The target is a GNAT superfamily N-acetyltransferase from Kitasatospora.

Target sequence: MELIVCDVAPGQVELERDVAPLIRLLRPGLGRGEFAAYAAEAHAQGLVFTAAYDPRGRCLAVAAHRVLATSRGRLLFVDDLVTDPDVRSGGVGSHLLAELAERARQAGCVRLELDSGVSNHGAHRFYHGRRMAIVAFHFAHEL

Starting nanobody sequence: QVQLQESGGGLVQAGGSLRLSCAASGNTFGLNLMGWYRQAPGKEREFVAAISNNGRTNYADSVKGRFTISRDNAKNTVYLQMNSLKPEDTAVYYCASISFNYWGQGTQVTVSS

Structure prediction before any mutation:
């Protein structure tokens, strides 16, 4: 299956129509207003949404990502990577991850990083299958 | 409510070149992801090439290296430069707004052996 990859920015119809529904699969509490506010603020901070479409114009997957300068080097951080569960998208997530890795190399990044919820065993299997290593624990304090 | 108008089709000998144009008019909301498709007689319409607003391109394997998609955002126009044409490229070529499913009327490309 051929995939058509493009970026989607705030102000484009595809953001609410195609990107937001997929992001809500991971973040079901982001209603329309909350998603719009988050997307605008995150975009101003350098976040990019990258969508994968099939040739018939169906959005199959989305990645939210940003390039960060850190004391570990320049890196591309993947905030979210979501595929449409209804399309048996075993290759779509891998395609997007490969796309992001290539963008990271072209941007001078030394690595691609992400985190995943401790109970998301399917995502853990997916990332291990792409030979990603666990490199740190993510700690959170609710405020 | 985008209107898409293709032009530049015609008859060409194998090995030759053609350049297709797609002018967009009307409401310009559907122009972020534009592309070309083709349909040969008795076949399903197939993807050829796509270009996003920021210039990122995608190509079908069958045309990689021979076809080049480009766009001029000031003119709301998308182009398909087709080089090294083969009889297998004979088809009606359609311009599309991919994510909005808007289509032009099509332009015939015929490649003679």
């Amino acid at each position: 299956m051929e995939l058509i990859v493009c970026d989607v920015a705030p102000g484009q119809v595809e953001l609410e129509r195609d990107v937001a529904p997929l992001i809500r699969l991971l973040r079901p509490g982001l209603g329309r207003g909350e998603f719009a506010a988050y997307a605008a603020e995150a975009h101003a901070q350098g976040l990019v949404f990258t969508a994968a479409y099939d040739p018939r114009g169906r959005c199959l997957a989305v990645a939210a990502h940003r390039v960060l300068a850190t004391s570990r080097g320049r890196l591309l951080f993947v905030d979210d990577l979501v595929t449409d569960p209804d399309v048996r998208s075993g290759g779509v997530g891998s395609h997007l991850l490969a796309e992001l890795a290539e963008r990271a190399r072209q941007a001078g990044c030394v690595r691609l990083e992400l985190d995943s919820g401790v109970s998301n065993h399917g995502a853990h299997r997916f990332y291990h299958g792409r030979r990603m290593a666990i490199v740190a624990f993510h700690f959170a304090h609710e405020l | 409510q985008v209107q898409l108008q293709e032009s530049g089709g015609g008859l060409v000998q194998a090995g030759g070149s053609l350049r297709l144009s797609c002018a967009a008019s009307g409401n310009t909301f559907g122009l972020n992801l534009m592309g070309w498709y083709r349909q040969a007689p008795g076949k399903e319409r197939e993807f050829v090439a796509a270009i996003s607003n920021n210039g990122r391109t995608n190509y079908a394997d069958s045309v990689k290296g021979r076809f080049t998609i480009s766009r001029d955002n000031a003119k709301n126009t998308v182009y398909l430069q087709m080089n090294s044409l083969k009889p297998e490229d004979t088809a009606v070529y359609y311009c599309a707004s991919i994510s909005f499913n808007y289509w032009g009327q099509g332009t015939q490309v015929t490649v003679s052996s």

Every structure and every effect on binding described here is predicted by computation, not measured.

## Mutant 1: L33->F

We begin in the binder's CDR1 with L33->F, numbering each chain sequentially, and predicted affinity is far lower than for the starting design, our reference. The leucine nestles against target I4, C6 and Y53. With phenylalanine, the model cannot place the binder reliably, perhaps because this hydrophobic patch has no room for a ring.

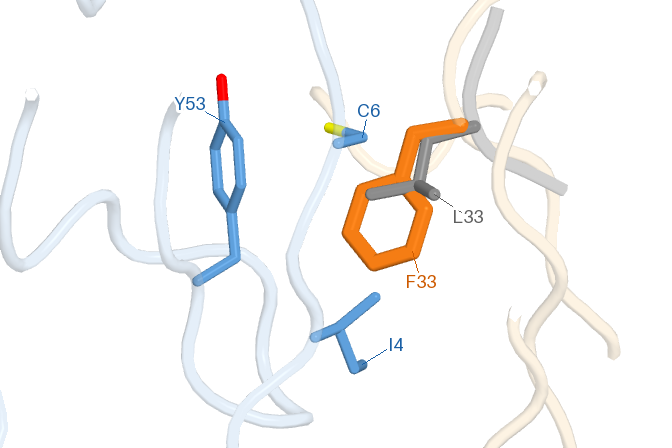
L33->F beside target I4, C6 and Y53, with the old side chain gray, the new one orange and target residues blue. Only one of the repeated predictions is pictured each time, with dashes for its possible hydrogen bonds; the text counts only contacts that most of the models share.

## Mutant 2: S99->P

In CDR3, S99->P is predicted to be very harmful. The serine hydrogen-bonds to target E14, rests against E14 and Y53, and bonds through its backbone to target R17. Proline has no hydroxyl and constrains the backbone, and either could explain why no dependable complex emerges.

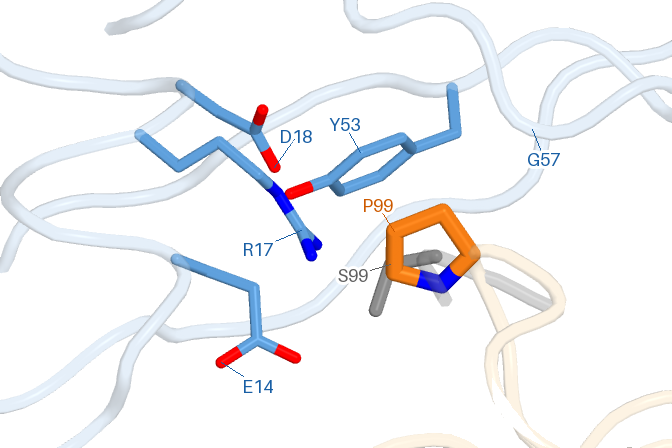
S99->P among target E14, R17, D18, Y53 and G57.

## Mutant 3: I98->T

One position earlier, I98->T makes the nanobody much less likely to bind, by the model. Isoleucine lies against target I4, whereas the threonine mutant has no clear docking position. A smaller, polar side chain is probably a poor partner for that greasy surface.

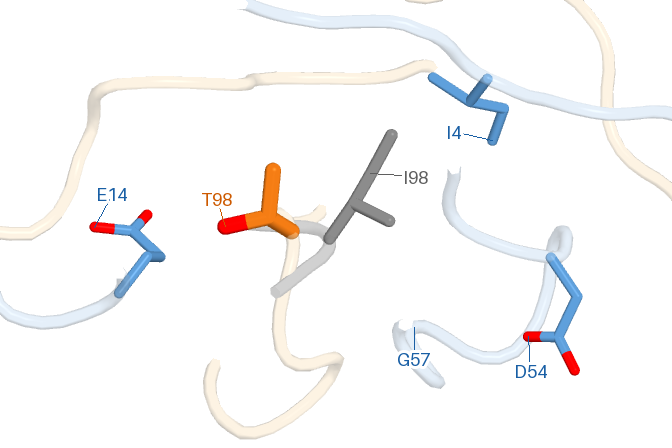
I98->T, laid onto the reference's pose, with target I4, E14, D54 and G57.

## Mutant 4: F100->Y

With F100->Y, also in CDR3, predicted affinity decreases sharply. Both rings touch target V13. Elsewhere, binder N32 gains a hydrogen bond to the backbone of target D7, and binder I98 loses touch with target I4. These modest shifts do not readily explain so large a drop.

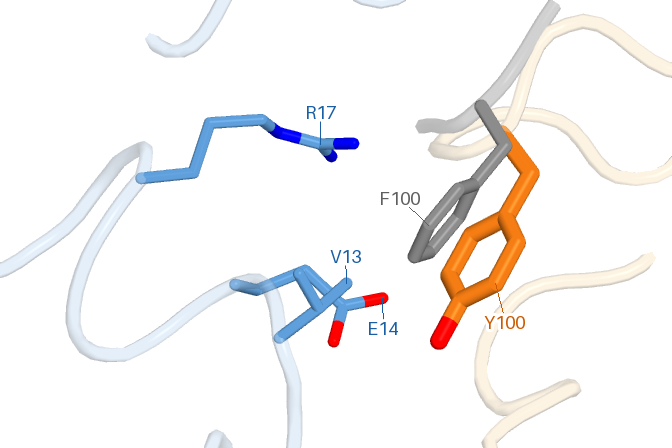
F100->Y near target V13, E14 and R17.

## Mutant 5: N101->K

Next along CDR3, N101->K is predicted to be helpful. The asparagine has no consistent partner, while lysine reaches G57 in a target loop. Its length may be what matters, since no salt bridge appears. This mutant becomes the reference.

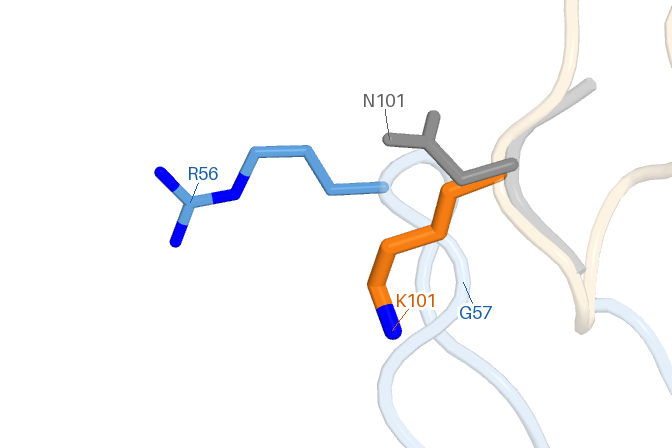
N101->K beside target R56 and G57.

## Mutant 6: S99->W

The CDR3 mutant S99->W is expected to be a far weaker binder than the new reference. Serine fits against target E14 and Y53 and hydrogen-bonds with E14 and R17, but tryptophan leaves the binding mode unresolved. The site seems too tight for such bulk.

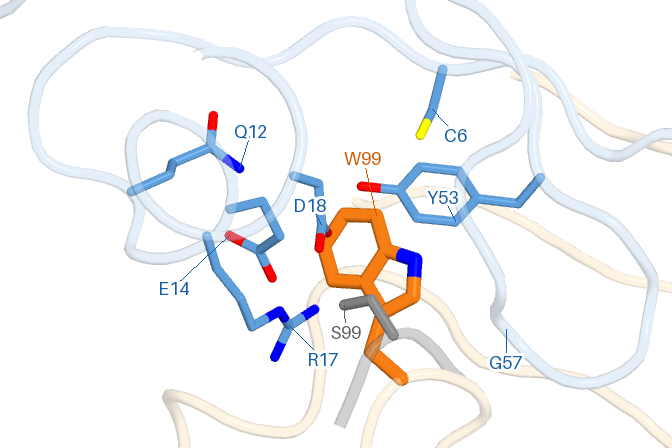
S99->W with target residues including E14, R17 and Y53.

## Mutant 7: R56->F

Now we turn to CDR2, where R56->F gives much lower predicted affinity. The binder's arginine leans on target V5, hydrogen-bonds to its backbone and forms a salt bridge with target E99, although it sits near the like charge of target R103. Phenylalanine yields no trustworthy complex, suggesting that the polar attractions outweigh that repulsion.

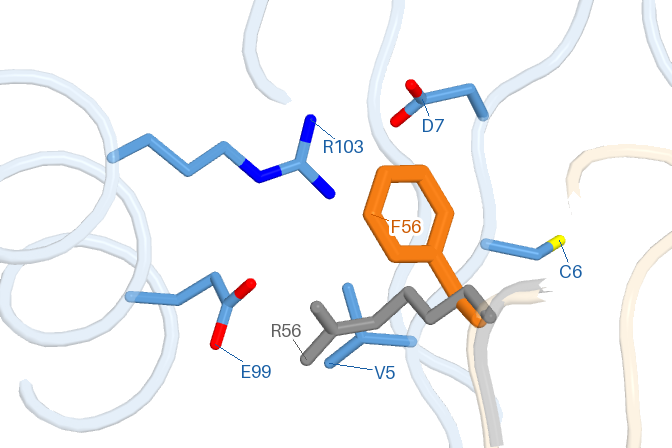
R56->F with target V5, C6, D7, E99 and R103.

## Mutant 8: R56->Y

At the same position, R56->Y is predicted to be very harmful too. Tyrosine offers a hydroxyl but cannot reproduce arginine's salt bridge to target E99, and the binder's placement is again uncertain. A polar ring is apparently no substitute for the charge.

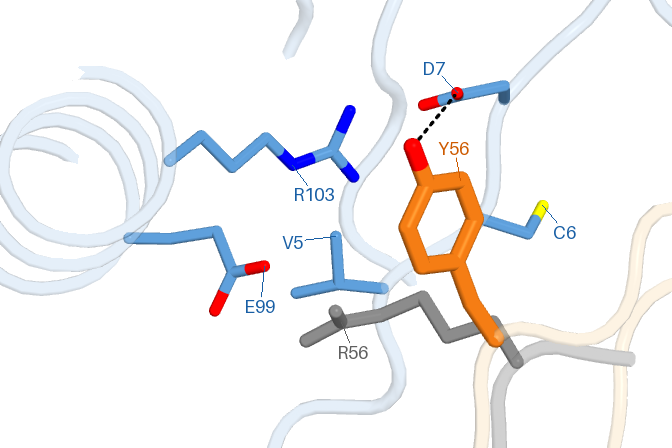
R56->Y amid target V5, C6, D7, E99 and R103.

## Mutant 9: S52->D

Predicted affinity increases with S52->D in CDR2. Serine only grazes target C6, while aspartate settles against it and hydrogen-bonds to the backbone of target D7. This brings negative charges together, but binder R56 now forms a salt bridge with D7, which may offset the cost. That arginine also trades its packing on target V5 for target R103. We carry D52 forward alongside K101.

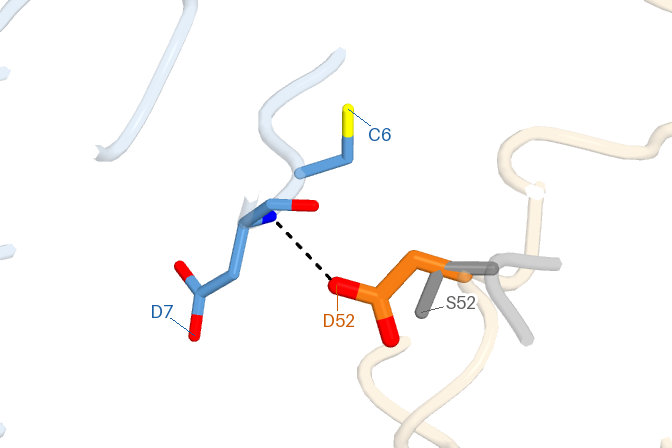
S52->D next to target C6 and D7.

## Mutant 10: N32->S/D52->N/F100->Y/K101->G

The combination N32->S/D52->N/F100->Y/K101->G spans all three CDRs and is far less likely to bind, by the model. In the reference, binder N32 and D52 hydrogen-bond to the backbone of target D7, and N32 also to target Q12. Binder F100 covers target V13 and R17, and binder K101 meets target G57.

The mutant finds no convincing arrangement. F100->Y was damaging alone in an earlier background, but we cannot apportion the blame here.

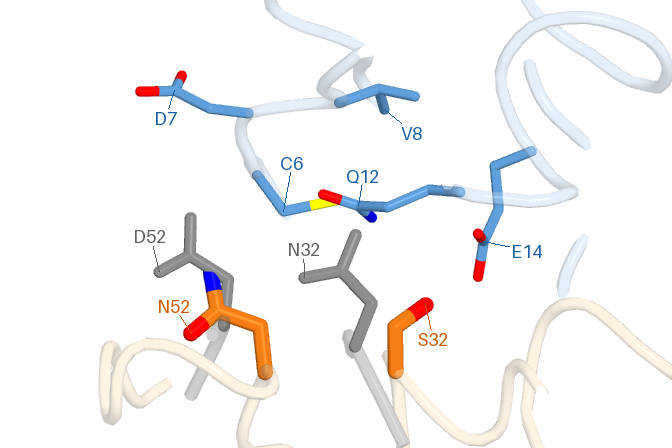
N32->S/D52->N with target C6, D7, V8, Q12 and E14.

## Mutant 11: R56->W

With R56->W in CDR2, the design is expected to be a much weaker binder. Tryptophan still lies against target R103, but the salt bridges to target D7 and E99 vanish, and binder F29 parts from target V13. All three aromatic replacements thus point to the value of a positive charge here.

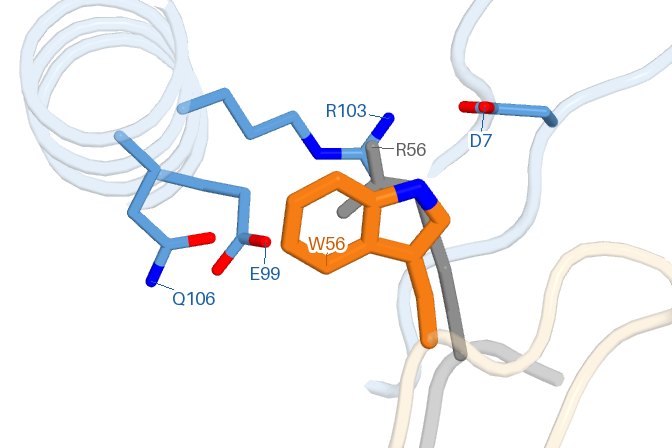
R56->W near target D7, E99, R103 and Q106.

## Mutant 12: F29->S/N58->S/S99->T/F100->L

For F29->S/N58->S/S99->T/F100->L, predicted affinity is higher. In CDR1, serine 29 gives up phenylalanine's contact with target V13. In CDR2, serine 58 stays against target I4 and restores a hydrogen bond to the target's V5 backbone, which asparagine made in the starting design. In CDR3, threonine 99 preserves serine's contacts, while leucine 100 merely brushes target V13, E14 and R17.

Binder K101 swaps its contact with target G57 for a hydrogen bond to the backbone of target R56. Meanwhile, binder R56 loses its bridge to target E99, and binder I98 leaves target I4. With such mixed changes, no single mutation can take the credit. All four enter the reference.

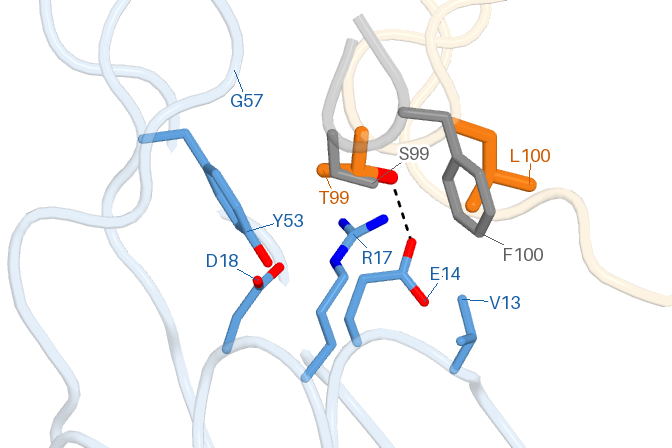
S99->T/F100->L with target V13, E14, R17, D18, Y53 and G57.

## Mutant 13: L33->A

Back in CDR1, L33->A is predicted to be harmful. Alanine retains leucine's contact with target C6 but falls short of I4 and Y53, and binder K101 loses its hydrogen bond. New contacts from binder A50 to target I4 and binder N54 to target D7 apparently do not compensate. Between alanine and phenylalanine, leucine seems the size that fits.

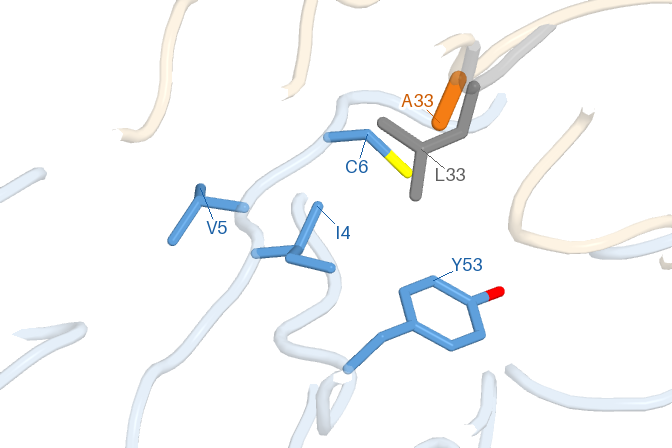
L33->A facing target I4, V5, C6 and Y53.

## Mutant 14: T99->P

The CDR3 mutation T99->P brings a steep decrease in predicted affinity. Proline rests on target R17 and G57, but threonine's hydrogen bonds to target E14 and R17 are gone, as is its packing on E14 and Y53. Binder R56 regains its bridge to target E99, while binder Y37 and K101 lose contacts with target P55 and R56, respectively. As in the earlier proline mutant, the missing hydrogen bonding is a plausible cause.

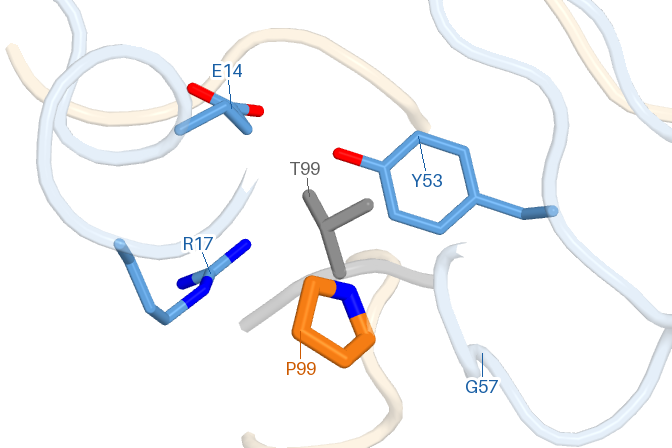
T99->P among target E14, R17, Y53 and G57.

## Mutant 15: S58->A

With S58->A in CDR2, we expect a weaker binder. Alanine still touches target I4 but lacks the hydroxyl that bonds to the target's V5 backbone, which probably accounts for some of the loss. Binder N32 also drops its hydrogen bond to target Q12, although binder A50 and N54 pick up target I4 and D7, respectively.

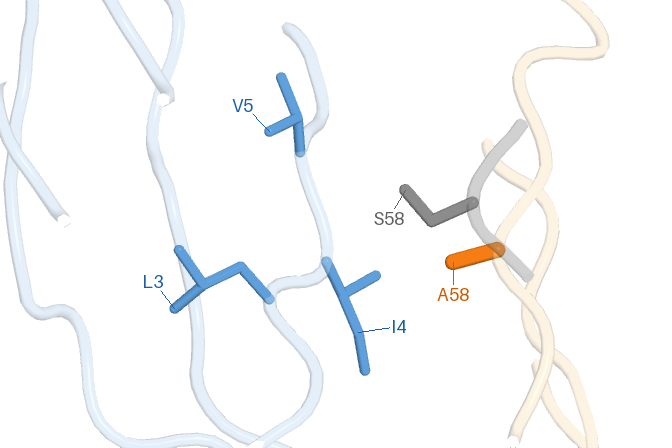
S58->A alongside target L3, I4 and V5.

## What this target wants

The best design overall is mutant 12, which carries F29->S/S52->D/N58->S/S99->T/F100->L/N101->K. Its predicted affinity is far higher than the starting design's, and its interface is modelled with confidence.

Final sequence: QVQLQESGGGLVQAGGSLRLSCAASGNTSGLNLMGWYRQAPGKEREFVAAIDNNGRTSYADSVKGRFTISRDNAKNTVYLQMNSLKPEDTAVYYCASITLKYWGQGTQVTVSS

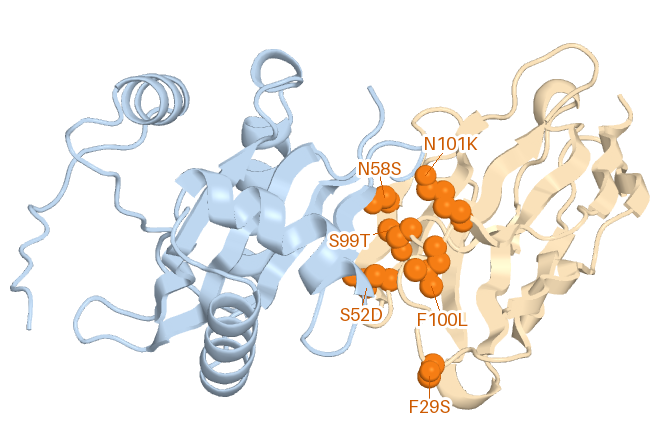
The final complex, with the target pale blue, the binder pale orange and side chains that differ from the start as orange spheres.

The predictions favor a medium-sized hydrophobic side chain, leucine, at binder position 33, set against target I4, C6 and Y53. Beside it, the binder's framework residues Y37 and F47 cover target P55, though neither is tested by mutation.

Around that core, they favor short polar side chains that meet the target's backbone: binder N32 and D52 at target D7, and binder S58 at target V5. Binder position 99 suits a small hydroxyl-bearing residue, serine or threonine, facing target E14. Binder position 56 suits arginine, within reach of target D7 or E99, and position 101 suits a lysine that extends to the target's R56–G57 loop.

They disfavor aromatic rings at binder position 56, phenylalanine or alanine at 33, proline or tryptophan at 99, threonine at 98, tyrosine at 100 and alanine at 58. On this surface, the model prefers a close fit and well-placed polar groups to added aromatic bulk.